Interviewer: An aspartate sits beside a hydrophobic patch on a helix of our target, a phage tail terminator family protein from Apilactobacillus. The binder is a nanobody, numbered sequentially along its chain.

Target: MFIKLILDELYRVFGANITIYRENVKEGFEEPSFFVPSPTLMSKSELGNKYKTNYSYQIIYFPHADHINDDIEDASMLFNYGFLNLGNYTVHNKNMTQSDNALVFTFDLYGLVIPKEDDIKMESLQDRS

Starting binder: QVQLQESGGGLVQAGGSLRLSCAAAGRTDSVNAMGWFRQAPGKEREFVGTMYLAVGLTYYADSVKGRFIISRDNAKNTVYLQMNSLKPEDTAVYYCAAKLGLGTPESYYQYWGQGTQVTVSS

In silico complex, binder last:
């Protein structure tokens, strides 16, 4: 599971004092914050006792309520200039759209190798500083 | 805890140049952006420009675009403000500031230096 690479890149690009949710929050997300849902499997093929996989990832940014458009513009620029590589993987097909006063950022990672018996999901992370 | 120290202020004639430095110490790995503000006597403090450190993206107030340039020395955790074509209205105390996340320029800058005086004579 490669979600840690994404979370680490978020902290690097946006700073260590950001709030990141991995799960939906019934009472809503604090603002500003990031939501990183589980990725979408695009394809999977066997490679011995492992899988070679391709995934589509989504990050949703909820801006500060007082400055929605300016915050989204800033976040868009940081995603565009910052998310180039995740470890040894190149980020592909970056796309950004604004929906309901949030920024939706999507991208693809190709060739992720996962052990057939080791499908560990990362737990949700919260900013603790 | 982030500590900021400005230096490089002084007296310069109109049309001249001056370079300010801001050295950062402490937990600098959490800093998202470092920026410059200024305050002239009897006026509100105003935004000058900022640099988002991870990607090197800069943003400037309209009043200084094309004249002021923000740069940095990654090895020294130092950000610079190169001020060119200085005018008497640039006279102010210049403050370095740091923020840890996204947000409005001034309200999200959590750490501030003590300021350094810049005086531009005609």
């Amino acid at each position: 599971m490669f979600i840690k690479l994404i979370l680490d890149e978020l902290y690097r690009v946006f700073g260590a004092n950001i709030t990141i949710y991995r799960e939906n929050v019934k009472e809503g997300f604090e603002e500003p914050s990031f939501f990183v849902p589980s990725p979408t499997l695009m394809s999977k093929s066997e490679l011995g006792n492992k899988y070679k996989t391709n995934y589509s990832y989504q990050i949703i940014y909820f801006p500060h309520a007082d400055h929605i458009n300016d915050d989204i513009e800033d976040a868009s620029m940081l995603f565009n200039y910052g998310f180039l590589n995740l470890g040894n993987y190149t980020v592909h097909n970056k796309n950004m759209t604004q929906s309901d006063n949030a920024l939706v950022f999507t991208f693809d990672l190709y060739g992720l190798v996962i052990p057939k018996e080791d499908d560990i999901k990362m737990e949700s992370l919260q900013d603790r500083s | 805890q982030v500590q900021l120290q400005e230096s490089g202020g002084g007296l310069v004639q109109a049309g001249g140049s001056l370079r300010l430095s801001c050295a950062a110490a402490g937990r600098t790995d959490s800093v998202n952006a470092m920026g410059w503000f200024r305050q002239a006597p009897g006026k509100e403090r105003e935004f000058v420009g900022t640099m988002y450190l991870a990607v090197g993206l800069t943003y400037y107030a309209d009043s200084v675009k094309g004249r002021f340039i923000i740069s940095r020395d990654n090895a020294k955790n130092t950000v610079y403000l190169q001020m060119n074509s200085l005018k008497p209205e640039d006279t102010a105390v210049y403050y370095c500031a740091a923020k840890l996340g996204l947000g409005t320029p001034e309200s999200y800058y959590q750490y501030w230096g003590q300021g350094t005086q810049v005086t531009v004579s005609s």

Designer: Every structure and mutation effect here is inferred from computation, not measured. Each candidate builds on the template, the best design so far.

Interviewer: In CDR3, binder L100 touches target N17. Would L to W at position 100 strengthen the grip?

Designer: Yes, predicted binding strengthens greatly, and this becomes the template. The larger ring keeps target N17 and reaches P32, probably steadying the pose. Binder D29 and Y59 also gain hydrogen bonds.

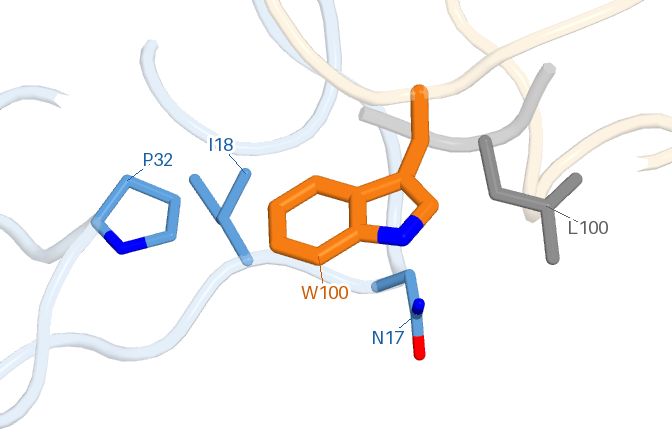
L to W at position 100, old side chain gray and new orange, with target N17, I18 and P32 in blue. Only one of the repeated predictions is pictured each time, with dashes for its possible hydrogen bonds; the description keeps to bonds found in a majority of the models.

Interviewer: What follows from Y to N at position 52, L to N at 57, L to S at 102 and P to R at 105? The originals contact target D74, M77, F14 and H67, respectively.

Designer: Predicted binding becomes much weaker, with no reliable pose. Stripping hydrophobic surface may be responsible.

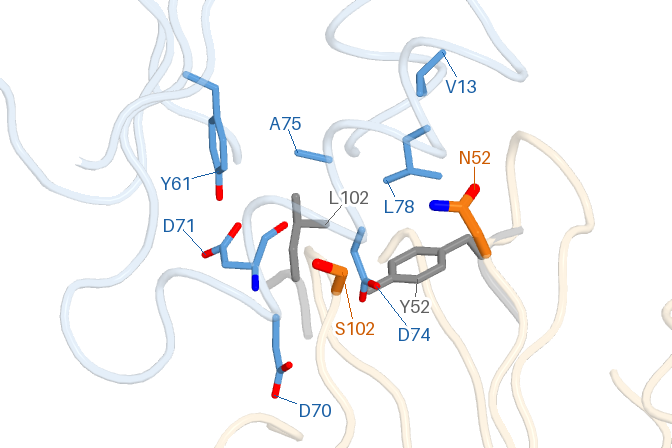
L to S at position 102 and Y to N at 52, overlaid on the template's pose near target Y61, D74 and L78.

Interviewer: In CDR1, binder S30 grazes target A16 and N17. Should S to L at position 30 bind worse?

Designer: No, it is expected to bind better, and joins the template. Leucine rests against both residues, probably thanks to its longer reach.

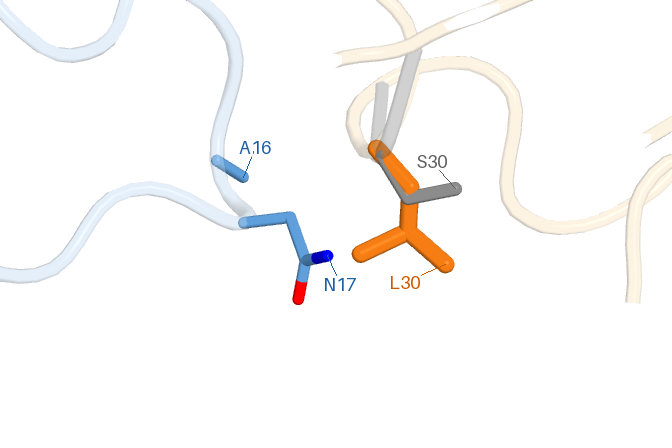
S to L at position 30, beside target A16 and N17.

Interviewer: Binder G103 hydrogen-bonds to target D74 through its backbone. True or false: G to N at position 103 costs binding.

Designer: True, the predicted loss is large. Asparagine only brushes target D71, and D74 loses its bonds to binder positions 103 and 52. A side chain may distort this loop.

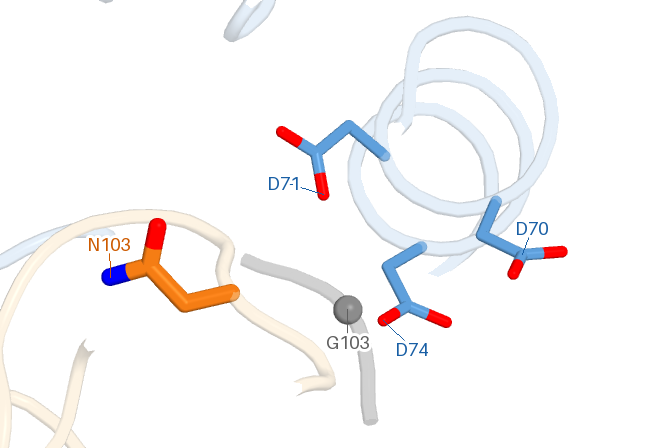
G to N at position 103, near target D70, D71 and D74.

Interviewer: Tell me whether affinity rises with D to L at position 29, V to D at 31, Y to P at 59 and L to I at 102. The originals respectively bond to target A16, skim G15, bond to D74 and touch Y61.

Designer: Predicted affinity falls sharply, and no dependable pose emerges. Proline may disturb the binder's strand, though no mutation is isolated.

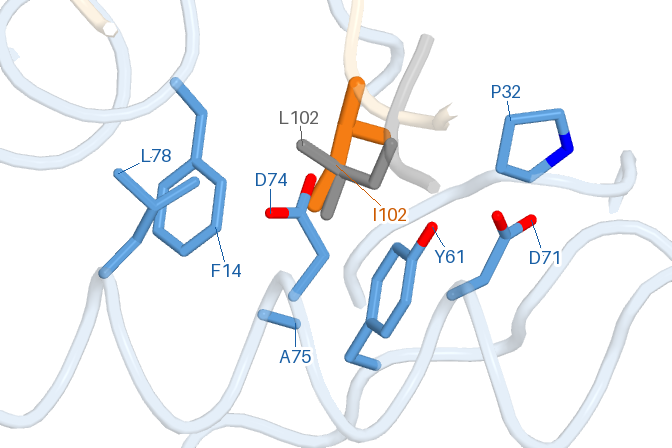
L to I at position 102, near target F14, Y61 and A75.

Interviewer: Would Y to E at position 52, A to M at 54, W to L at 100 and L to Q at 102 tighten the grip? Their present target partners include D74, R12, N17 and F14, respectively.

Designer: No, the modelled grip is far weaker and the placement uncertain. Glutamate near the acidic helix and glutamine in a hydrophobic spot are plausible liabilities.

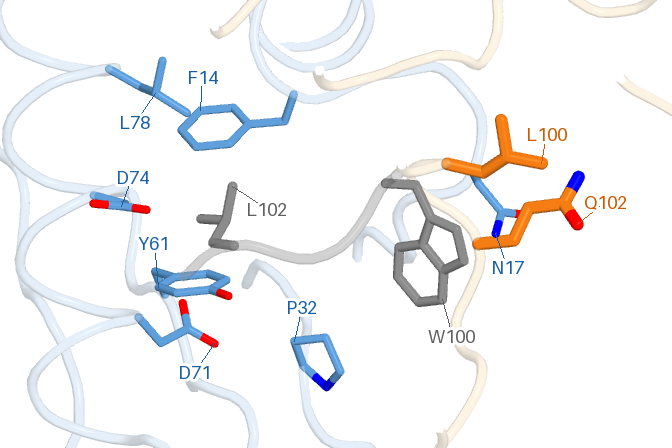
L to Q at position 102 and W to L at 100, overlaid on the template's pose near target F14, N17 and Y61.

Interviewer: What happens with Y to I at position 52, V to I at 55, Y to R at 59 and L to I at 102? Both tyrosines bond to target D74, while valine meets Y81 and leucine F14.

Designer: Computed binding becomes far weaker, without a settled pose. Losing both tyrosines could contribute.

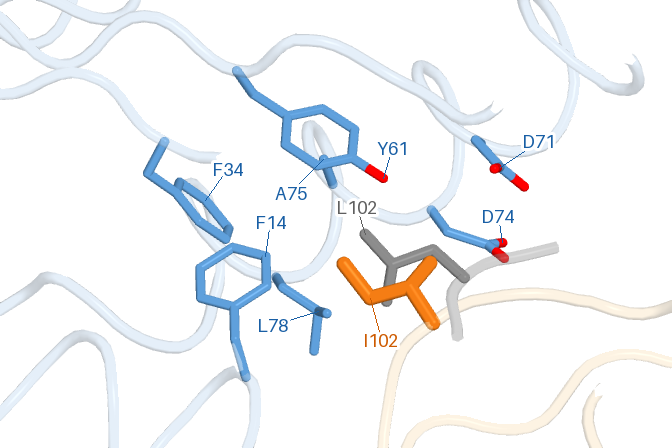
L to I at position 102, near target F14, F34 and Y61.

Interviewer: Should D to L at position 29, A to S at 54, L to F at 102 and T to M at 104 bind worse? The originals meet target A16, R12, Y61 and, faintly, D70.

Designer: Yes, far worse in the prediction, which cannot place the binder reliably. Phenylalanine might crowd the leucine's niche.

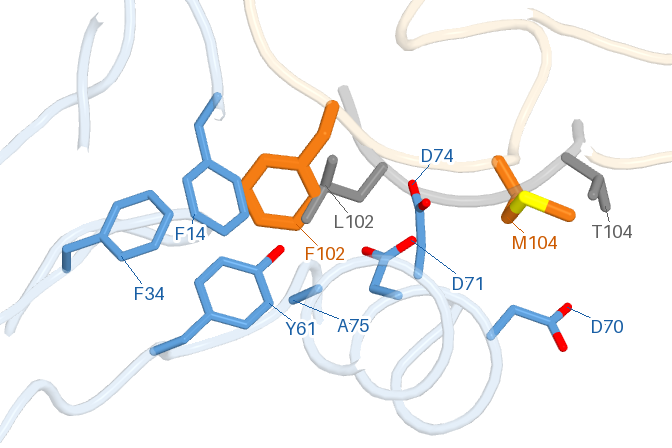
L to F at position 102 and T to M at 104, near target F14, Y61 and D70.

Interviewer: True or false: D to R at position 29, Y to F at 52, V to L at 55 and L to K at 57 cost binding. The first two originals bond to target A16 and D74, and the others touch Y81.

Designer: True, much of the predicted binding goes. Without a trustworthy pose, contacts cannot explain why.

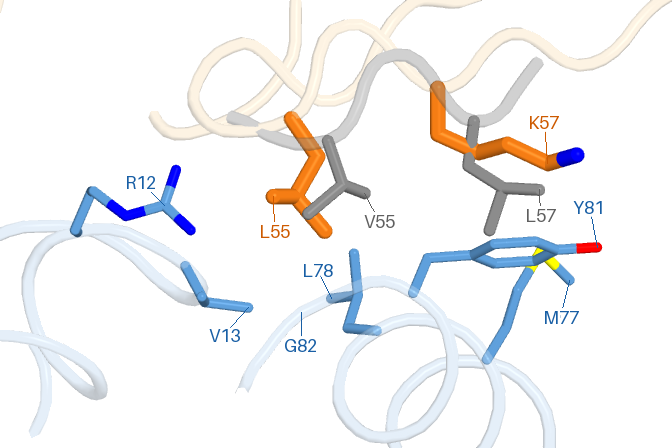
V to L at position 55 and L to K at 57, near target M77, L78 and Y81.

Interviewer: Binder Y52 bonds to target D74 and leans on L78. Does Y to F at position 52 alone gain or lose affinity?

Designer: Predicted affinity drops steeply. The ring still touches both, but its hydrogen bond disappears and CDR1 contacts loosen. The hydroxyl probably helps position this template.

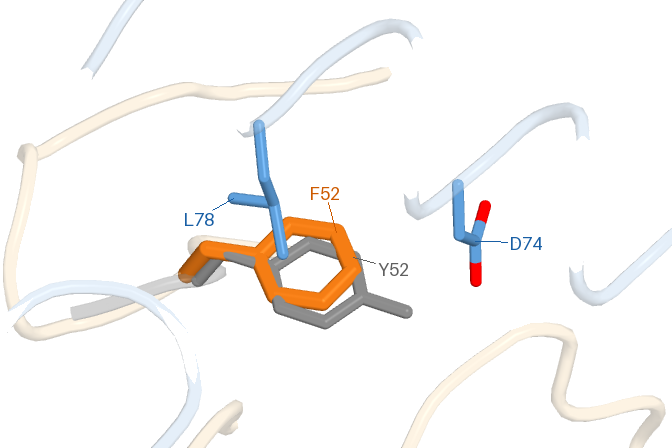
Y to F at position 52, beside target D74 and L78.

Interviewer: Binder N32 touches target F14 and bonds to its backbone. Would N to L at position 32 strengthen the grip?

Designer: No, it greatly weakens the modelled grip. Leucine still touches target F14 but cannot supply that hydrogen bond, which may explain why contacts slip in all three binder loops.

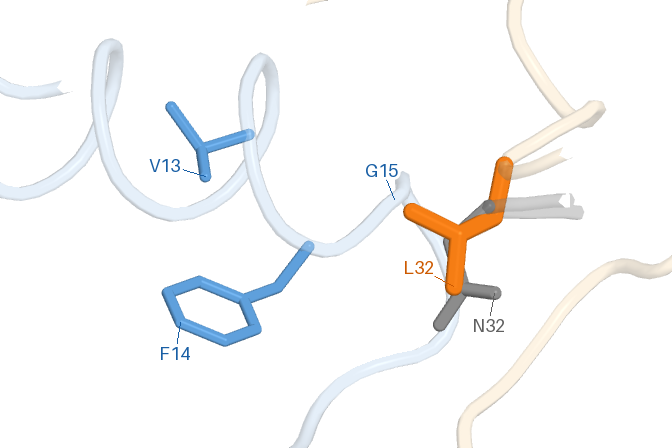
N to L at position 32, beside target V13, F14 and G15.

Interviewer: What comes of D to S at position 29, N to L at 32, L to Y at 57 and W to T at 100? The originals contact target A16, F14, M77 and N17, respectively.

Designer: Predicted binding becomes much weaker. Leucine and tyrosine preserve the packing, but serine loses target A16 and threonine only skims N17. A looser hold on that target loop is the likely cost.

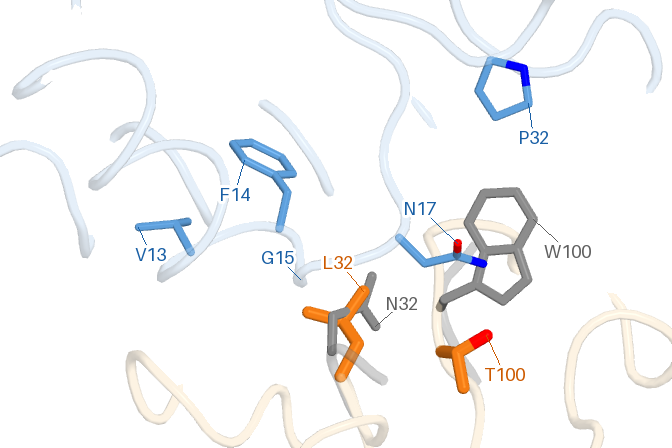
N to L at position 32 and W to T at 100, near target F14, N17 and P32.

Interviewer: Return to the glycine whose backbone bonds to target D74. Should G to R at position 103 bind worse?

Designer: Yes, it is predicted to be far worse. Despite its complementary charge, arginine merely grazes target D71 and D74. The same bonds vanish as with asparagine, suggesting this spot needs glycine's size or flexibility.

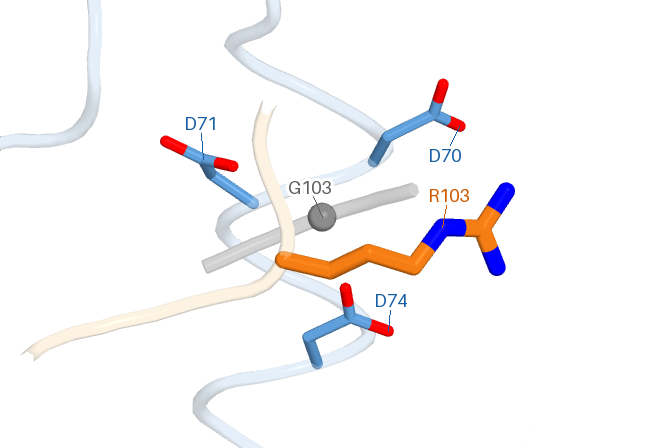
G to R at position 103, near target D70, D71 and D74.

Interviewer: Binder A54 nestles against target R12 and V13, its backbone bonding to R12. True or false: A to Y at position 54 costs binding.

Designer: True, computed binding falls heavily, leaving no credible pose. The ring is probably too bulky here.

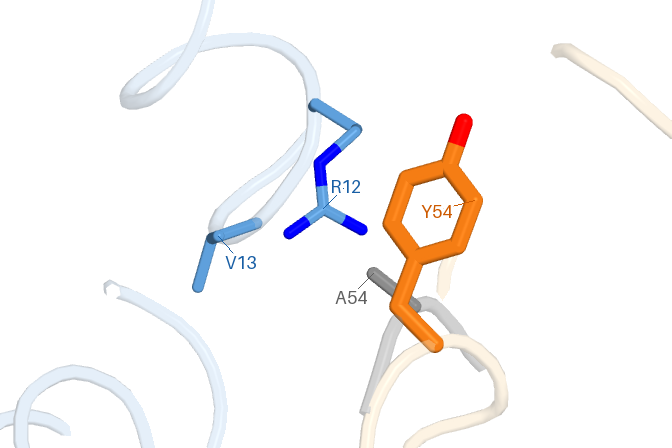
A to Y at position 54, beside target R12 and V13.

Interviewer: Tell me how affinity moves with Y to N at position 52, L to Y at 57, W to F at 100 and L to M at 102. Their target partners include D74, M77, P32 and Y61, respectively.

Designer: Predicted affinity is far lower. Tyrosine and methionine still pack, but asparagine bonds to the backbone of target V13 instead of D74, and phenylalanine makes only glancing contact. Binder D29 also releases target A16, so the pose may have shifted unfavorably.

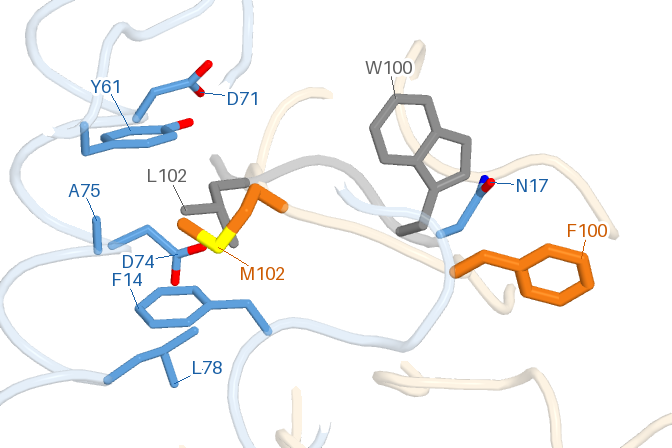
L to M at position 102 and W to F at 100, near target F14, N17 and Y61.

Interviewer: Would N to L at position 32, L to R at 57, W to L at 100 and T to R at 104 strengthen the grip? The originals meet target F14, M77, N17 and, faintly, D70.

Designer: Yes, predicted binding strengthens, and all four enter the template. Binder R104 forms salt bridges with target D70, E73 and D74. Binder L32 touches target F14 and L78, binder R57 lies along target M77 and Y81, and binder L100 keeps target N17. Binder Y52 and Y59 trade their bonds to target D74 for contact with M77.

The salt bridges plausibly offset the lost hydrogen bonds, but no candidate isolates them. Since binder L32 hurts on its own, context seems to matter.

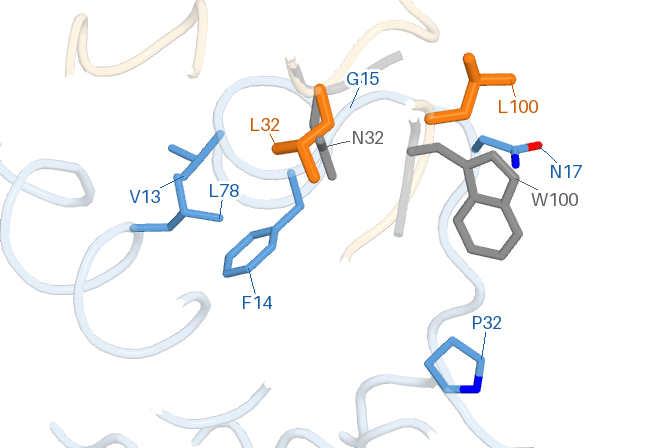
N to L at position 32 and W to L at 100, near target F14, N17 and L78.

Interviewer: Which design comes out best?

Designer: That one, with predicted binding far above the start and a confidently modelled interface. It carries L30, L32, R57 and R104, with position 100 back to leucine.

Final binder: QVQLQESGGGLVQAGGSLRLSCAAAGRTDLVLAMGWFRQAPGKEREFVGTMYLAVGRTYYADSVKGRFIISRDNAKNTVYLQMNSLKPEDTAVYYCAAKLGLGRPESYYQYWGQGTQVTVSS

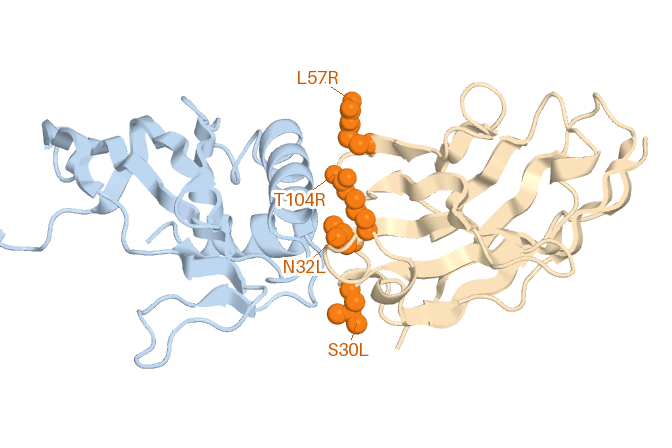
The final complex, target pale blue and binder pale orange, with side chains that differ from the start as orange spheres.

Interviewer: What does this target want from a binder?

Designer: The predictions favor a partner for target D74: either tyrosine hydroxyls at binder positions 52 and 59 or, in the best combination, R104 spanning the acidic patch. They favor nonpolar surface from binder positions 52, 55 and 57 over target M77, L78 and Y81. Along the target loop at A16 and N17, they favor binder L30 and the backbone bond from D29. Tryptophan at position 100 helps greatly alone, though leucine serves in the best design.

They also favor keeping binder G103 and a small A54. Binder L102 looks worth retaining against target Y61 and A75, although its replacements all come with other mutations. Avoid bulk at positions 54 and 103, and avoid removing the hydrogen bonds at 32 or 52 without compensating contacts.